A tryptophan on one of the target's helices is the most distinctive residue of this site, which also holds small hydrophobic side chains and scattered charges. The target is a PIN domain protein from Burkholderiaceae, possibly a single domain of a longer chain, and the binder is a helical minibinder of 84 residues.

Target sequence: MIGLDTNVLVRYFAQDDKVQSARATALIESLSVETPGYVTQVALVELVWVMTRAYSAAREDVATIIEALLRAKDFSVENSEVVWKALKVFASTKAASLIA

Starting binder: SSSSSEEKAAAILLGIFFGTHELASILKKKKNGEENEEVEEEEEEAKEFLKEQKEKIKENPKGDFSFLSEEELEKLIKFIEELL

Co-folded model of the target and the binder:
């Protein structure tokens, strides 16, 4: 199991730097069900921050990225059941009522 | 029950995802030159909301977030504090 930091994930999903994004893709493509990439809670929160702040990701875009990590057999998301429960509400437009 | 604990953890994580996304969106607007009283109020509201989620973690760290190590909990709290 290989720990994936936020920088690798950002380069992979944003594809914003020809060299660094290609390196991130090669690393992620080298993963397997026997040697999966590990994604922590902190990495997910950092990913939300960076994709939104630097790449103007909408809530739906961020939800799609996190869902891809949860569904892919090559990734192991820390406590994925809790993340799934949070994600399903986050993706809906009703998450805004949490502030009210 | 474990189901109730998981629901509380999911609600807090949802709040962190939502608050982080909102604050990042607001700060992106400000970087692009969109500053006014409404944006400043939105920023303070998002920061207060994130602070509330941080405090919920601290109130019951071993109950609601028992699946995280103390090290991981500290990293999560520190990340939120750096946003504030």
């Amino acid at each position: 199991m290989i720990g994936l930091d936020t920088n690798v994930l950002v380069r992979y999903f944003a594809q914003d730097d020809k060299v660094q994004s290609a390196r991130a893709t090669a690393l992620i493509e080298s993963l397997s069900v026997e040697t999966p990439g590990y994604v922590t809670q902190v990495a997910l929160v950092e990913l939300v921050w960076v994709m939104t702040r630097a790449y103007s990701a909408a809530r739906e875009d961020v939800a799609t990225i996190i869902e891809a990590l949860l569904r892919a057999k090559d990734f192991s998301v820390e406590n994925s059941e809790v993340v799934w429960k949070a994600l399903k509400v986050f993706a809906s437009t009703k998450a805004a009522s949490l502030i009210a | 029950s474990s189901s109730s604990s998981e629901e509380k953890a999911a609600a807090i994580l949802l709040g962190i995802f939502f608050g982080t996304h909102e604050l990042a969106s607001i700060l992106k607007k400000k970087k692009n030159g969109e500053e006014n009283e409404e944006v400043e109020e939105e920023e303070e509201e998002a920061k207060e909301f994130l602070k509330e989620q941080k405090e919920k973690i601290k109130e019951n760290p071993k109950g609601d977030f028992s699946f995280l190590s103390e090290e991981e909990l500290e990293k999560l709290i520190k990340f939120i504090e750096e946003l504030l």

Every structure and every verdict on binding here is computed, not measured. Each candidate is made from the best design so far and compared with it.

## F17Y and L83V

Binder F17, in the first helix, packs against target L44, V45, V48, I66, A86 and F90. Binder L83, in the fourth helix, touches target W49. Is F17Y with L83V an upgrade?

No, the prediction is more of a sidegrade, and neither replacement is kept. Y17 hydrogen-bonds to target Q41 but retains only L44 and V45 of its old partners, while V83 still reaches W49. The polar gain may offset the lost packing.

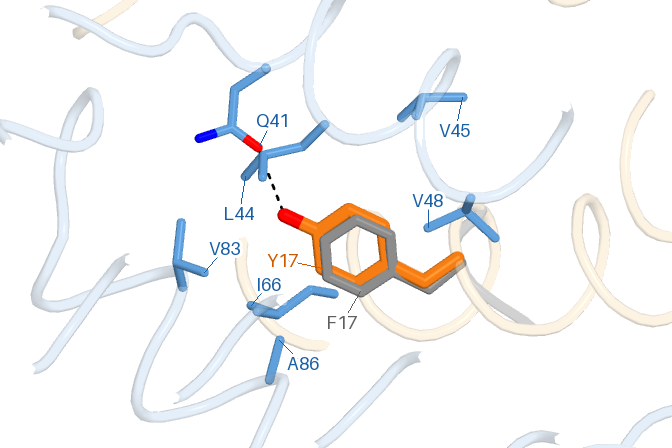
F17Y near target Q41, L44 and V45, with the old side chain gray, the new one orange and target residues blue. In every panel, a dashed line is a polar contact in that particular model; the text goes by what most predictions agree on, which may be fewer bonds.

## A10Y and L23G

In the binder's first helix, A10 rests against target K85, and L23 against target W49. With A10Y and L23G, would the complex be more or less stable?

Much less stable, by prediction. The candidate has no reliable docked position. Tyrosine may be too bulky, or glycine may cost packing and loosen the helix; the two effects cannot be separated.

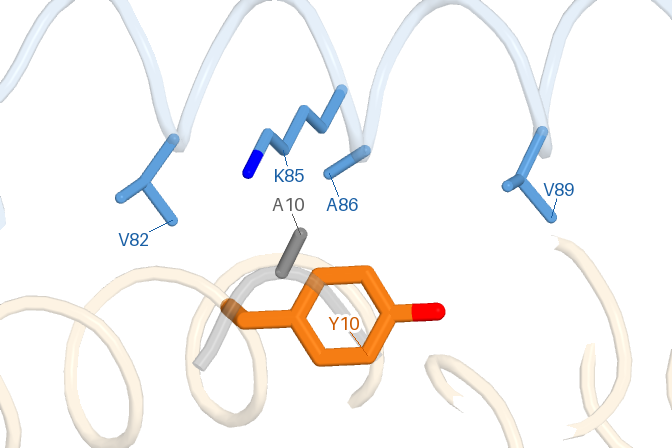
A10Y with target V82, K85, A86 and V89.

## L14V

Binder L14, in the first helix, touches target A86, V89, F90 and L98. Does L14V strengthen or weaken the complex?

It is predicted to do neither, so leucine stays. The shorter valine loses L98 and keeps the others, which suggests that leucine's full reach is dispensable.

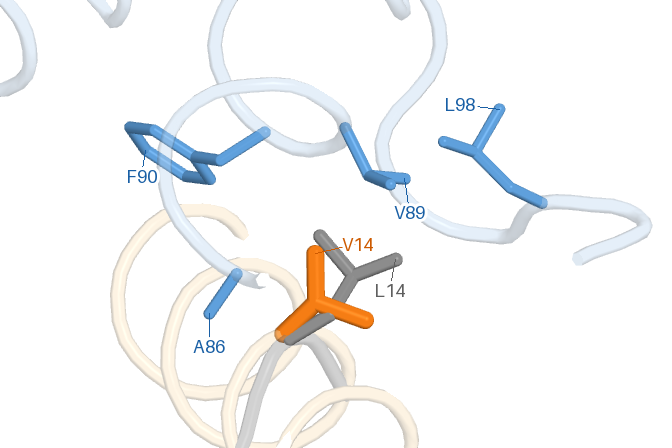
L14V with target A86, V89, F90 and L98.

## A24R

Binder A24, further along that helix, lies against target W49, T52 and R53. Does A24R bring about stronger binding?

No, predicted binding weakens sharply, and the binder can no longer be placed with confidence. Arginine probably overfills a space suited to a methyl group, and it would bring positive charge close to target R53.

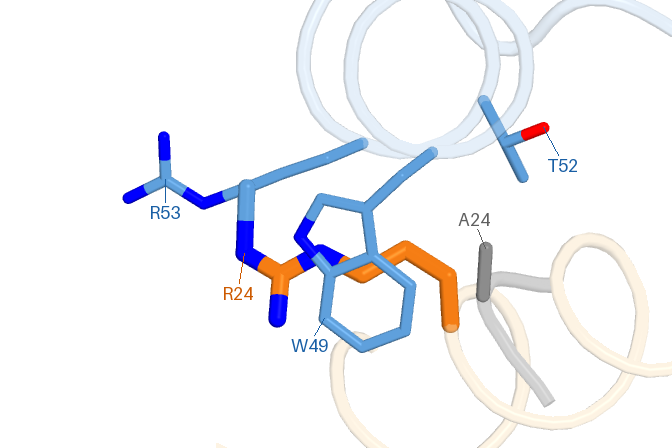
A24R with target W49, T52 and R53.

## S25A

Its neighbor, binder S25, only grazes target T52. Does S25A raise, lower or preserve binding?

It raises predicted binding, and this candidate becomes the best design so far. A25 is just as peripheral, though binder F18 now touches target R59. Alanine favors helices more than serine does, so the gain may come from a steadier first helix.

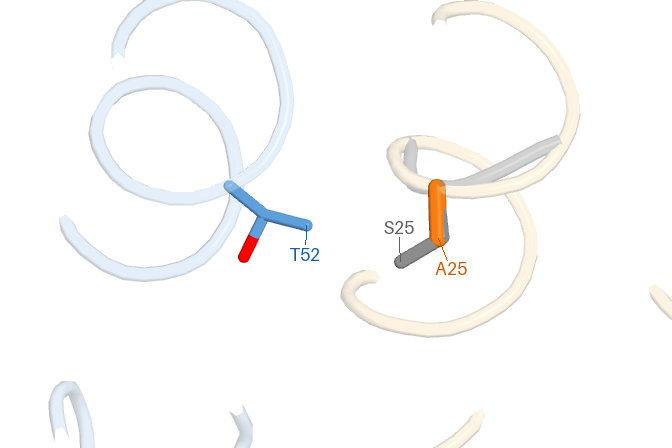
S25A beside target T52.

## E72Q and L76E

In the binder's fourth helix, E72 sits near the like-charged target E78, and L76 packs against target V42. Is E72Q with L76E an upgrade?

No, it is a large predicted downgrade, with no dependable model of the complex. Putting a charge at the hydrophobic contact of position 76 is a plausible cause, but the replacement at 72 could contribute too.

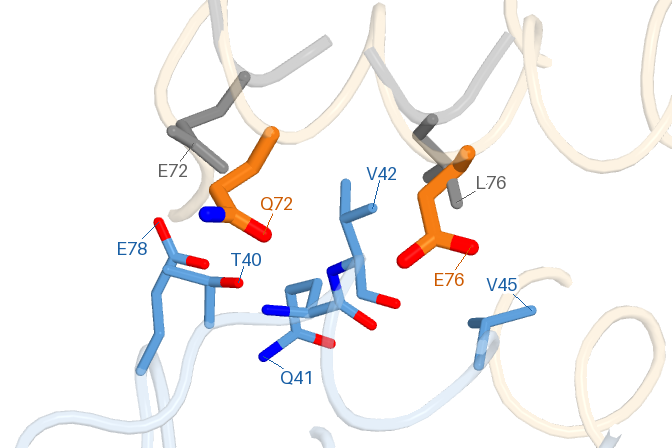
E72Q and L76E, laid onto the earlier design's pose, with target T40, V42, V45 and E78.

## L68Y

Binder L68 sits in a loop and touches target Q41 and E78. With L68Y, would the complex be more or less stable?

About equally stable in the prediction, so the replacement is left behind. Y68 keeps both contacts, hydrogen-bonds to Q41 and reaches target N79. The added contacts bring no clear benefit, perhaps because this polar patch interacts just as readily with water.

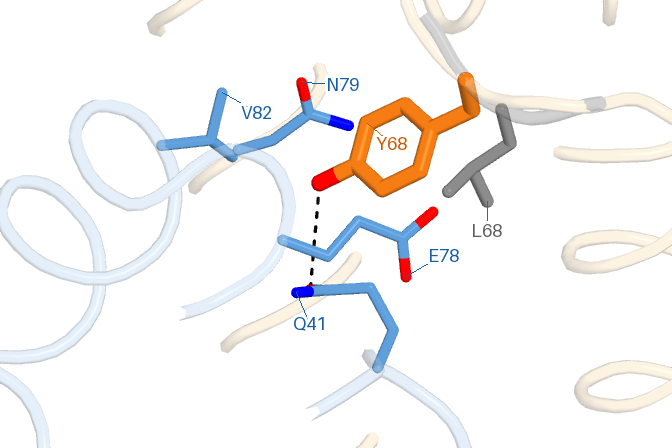
L68Y with target Q41, E78 and N79.

## E22L

Binder E22, in the first helix, makes only glancing contact with target I99. Does E22L strengthen or weaken the complex?

It weakens the predicted complex. Leucine gets no better hold on I99. Meanwhile, binder H21 trades its hydrogen bond to the backbone of target A57 for one to T52, and binder E6 leaves target V82. These shifts may be the cost, along with exposing a hydrophobic side chain.

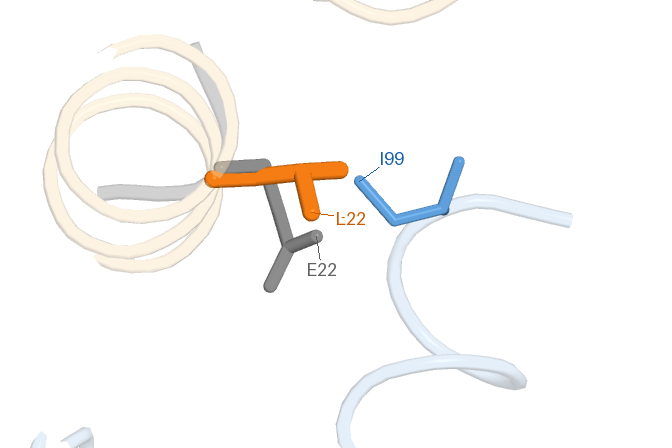
E22L beside target I99.

## E72K

Binder E72 still faces the negative charge of target E78. Does E72K bring about stronger binding?

No, binding is predicted to weaken. K72 forms a salt bridge with E78 and a hydrogen bond to target Y38, both of which look favorable, so the contacts leave the result unexplained. An attractive charge pair does not guarantee a better design.

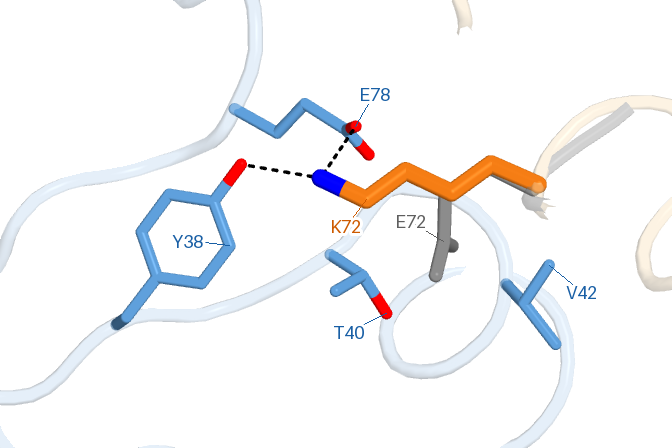
E72K with target Y38, T40, V42 and E78.

## H21I and F79N

Binder H21, in the first helix, packs against target T52, A58, R59 and F90 and hydrogen-bonds to the backbone at A57 and R59. Binder F79, in the fourth, covers target V45, E46 and W49. Does H21I with F79N raise, lower or preserve binding?

It lowers predicted binding greatly, and no convincing arrangement emerges. Isoleucine's side chain cannot form hydrogen bonds, and asparagine lacks a broad hydrophobic face. Either loss could be responsible.

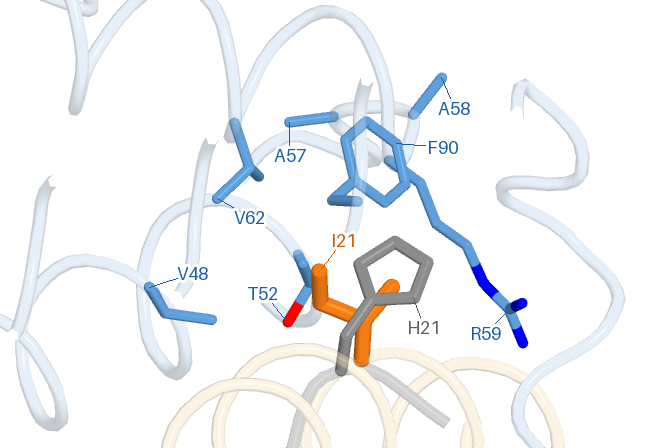
H21I with target T52, A57, A58, R59 and F90.

## H21W and K75W

Binder H21 holds those same backbone bonds, while binder K75, in the fourth helix, just brushes target V42. Is H21W with K75W an upgrade?

No, the prediction is a steep downgrade. W75 spreads over target V42, V45 and E46. W21 keeps the bond to A57 but loses the one to R59 and the contact with F90. Binder L13 and F17 also lose target A86 and V48 respectively, suggesting that one or both large rings disturb the first helix's fit.

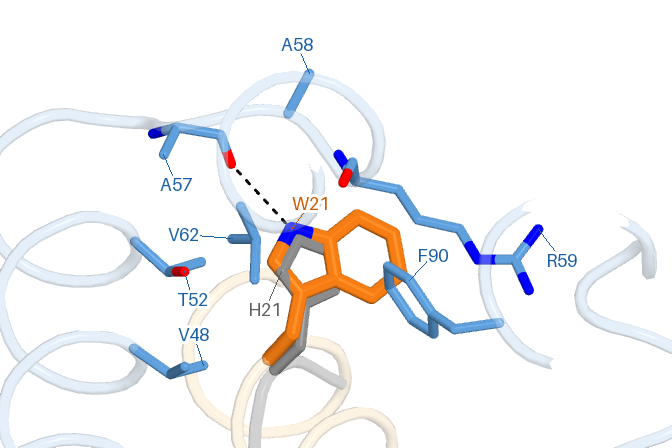
H21W with target T52, A57, A58, R59 and F90.

## L13A

Binder L13, in the first helix, fits against target V83 and A86. With L13A, would the complex be more or less stable?

Far less stable, according to the prediction, and how the binder docks becomes uncertain. Alanine suits a helix well, so the likely problem is the loss of leucine's hydrophobic bulk against the target.

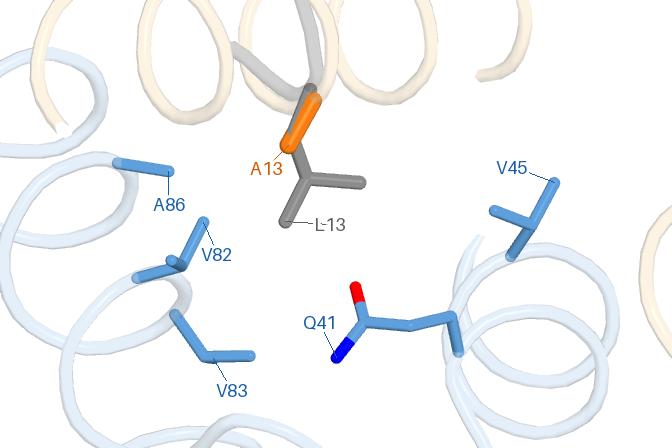
L13A with target V82, V83 and A86.

## A9K

One turn earlier, binder A9 touches target V82. Does A9K strengthen or weaken the complex?

It weakens the modelled complex greatly. K9 still touches V82, but binder E6 loses that contact. Binder L13 gains target Q41 and loses A86, and binder F17 loses target V48. The long, charged side chain may nudge the helix out of place.

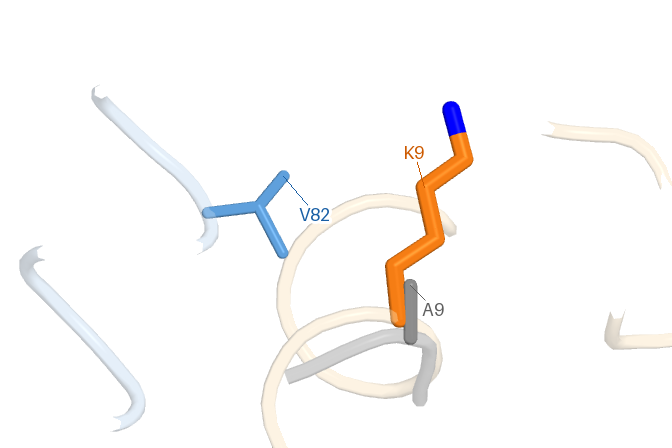
A9K beside target V82.

## H21D and L68A

Binder H21 bonds to the backbone of the target's A57 and R59, and binder L68 lies on target Q41 and E78. Does H21D with L68A bring about stronger binding?

No, predicted binding falls a long way, with no trustworthy placement. Aspartate lacks histidine's ring and normally cannot donate a hydrogen bond, while alanine shortens the loop's reach. Every candidate lacking H21 has fared badly, though each carries a second replacement.

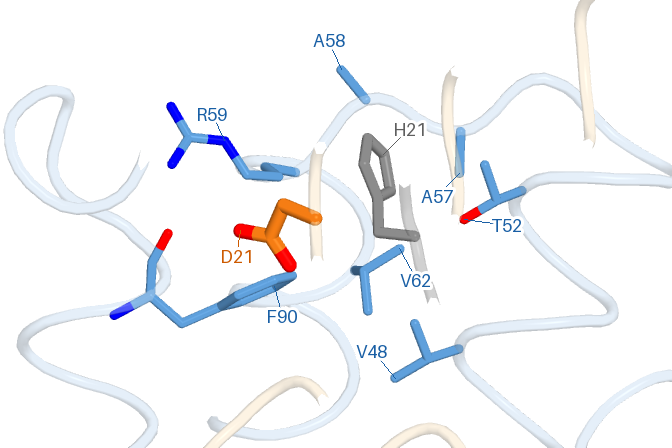
H21D, laid onto the earlier design's pose, with target T52, A57, A58 and R59.

## F67Y

Binder F67, in the loop, packs against target N79 and V82. Does F67Y raise, lower or preserve binding?

It raises predicted binding and joins S25A in the best design so far. Y67 keeps N79, leaves V82, and both packs against and hydrogen-bonds to target Q41. Binder F18 and F49 also gain contact with target L98. The hydroxyl probably suits this polar patch, although bonds to Q41 from binder positions 17 and 68 came with no net gain.

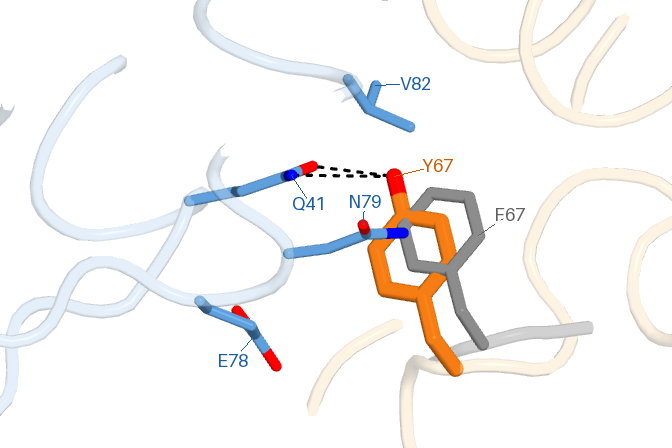
F67Y with target Q41, N79 and V82.

## L13D

Binder L13 still lies against target V83 and A86. Is L13D an upgrade?

No, it is a severe predicted downgrade. D13 touches target V82 instead, binder F17 loses target V48, and binder Y67 loses its bond to target Q41. Like alanine, aspartate seems unable to fill the hydrophobic space, and its charge is probably unwelcome there.

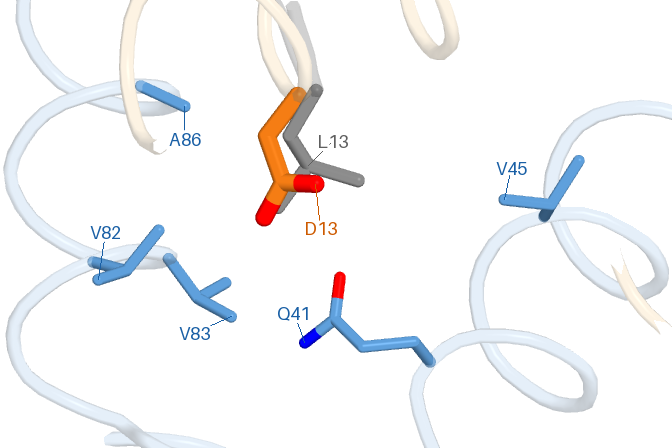
L13D with target Q41, V82, V83 and A86.

## L14G and K31D

In the binder's first helix, L14 touches target A86, V89, F90 and L98, and K31 sits near the like-charged target R53. With L14G and K31D, would the complex be more or less stable?

More stable, by prediction, and both replacements enter the best design so far. G14 hardly contacts the target, while D31 forms a salt bridge with R53. Binder E6 also pairs with target K85. Turning repulsion into attraction may help, as may letting the helix settle at position 14, but neither replacement is tested alone.

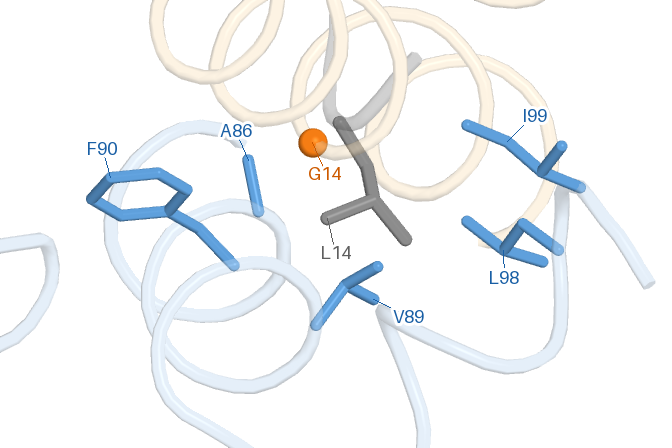
L14G with target A86, V89, F90 and L98.

## L27M and L83K

Binder L27, in the first helix, packs against target W49 and R53, and binder L83 also touches W49. Does L27M with L83K strengthen or weaken the complex?

It does neither in the prediction, and the pair is not kept. M27 and K83 retain the old partners, probably because methionine resembles leucine and lysine's carbon chain can still lie against the tryptophan.

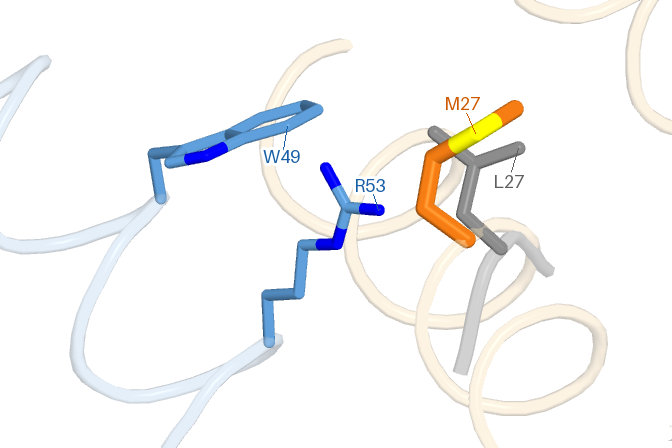
L27M with target W49 and R53.

## What this target wants

The best design overall carries L14G, S25A, K31D and F67Y. It is predicted to bind far better than the starting binder, and its interface is modelled with confidence.

Final binder: SSSSSEEKAAAILGGIFFGTHELAAILKKKDNGEENEEVEEEEEEAKEFLKEQKEKIKENPKGDFSYLSEEELEKLIKFIEELL

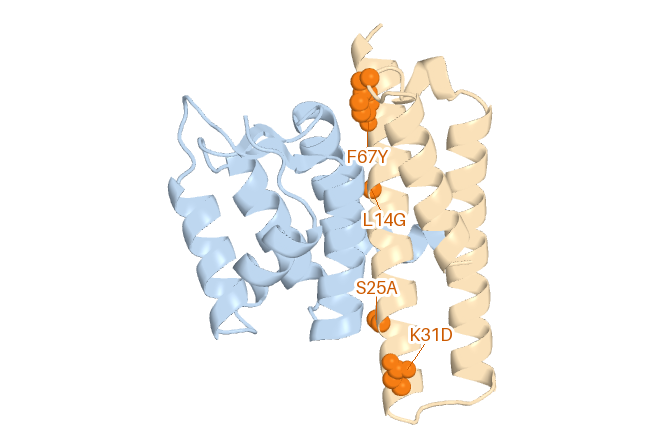
The final complex, with the target pale blue, the binder pale orange and the side chains that differ from the start as orange spheres.

The predictions favor a closely fitted first helix. Binder L13 supplies hydrophobic bulk against target V83 and A86, and F17 lays an aromatic ring against the patch around V45, V48 and F90. Histidine is favored at binder position 21, where it combines packing with backbone hydrogen bonds, though the evidence comes from paired replacements. Binder T20, L23, A24, L27, F79 and L83 surround target W49, with some latitude at 27 and 83.

Small side chains are favored at binder positions 9 and 24, and alanine over serine at 25. Position 14 does not appear to need leucine. Around the edges, the predictions favor binder Y67 beside target Q41 and, with G14 present, binder D31 opposite target R53.

They argue against long, positively charged side chains at binder positions 9 and 24, a small or charged residue at 13, leucine at 22 and lysine at 72. Replacements that disturb the fit of the first helix tend to fare poorly, and an extra hydrogen bond or salt bridge is not enough by itself to predict a gain.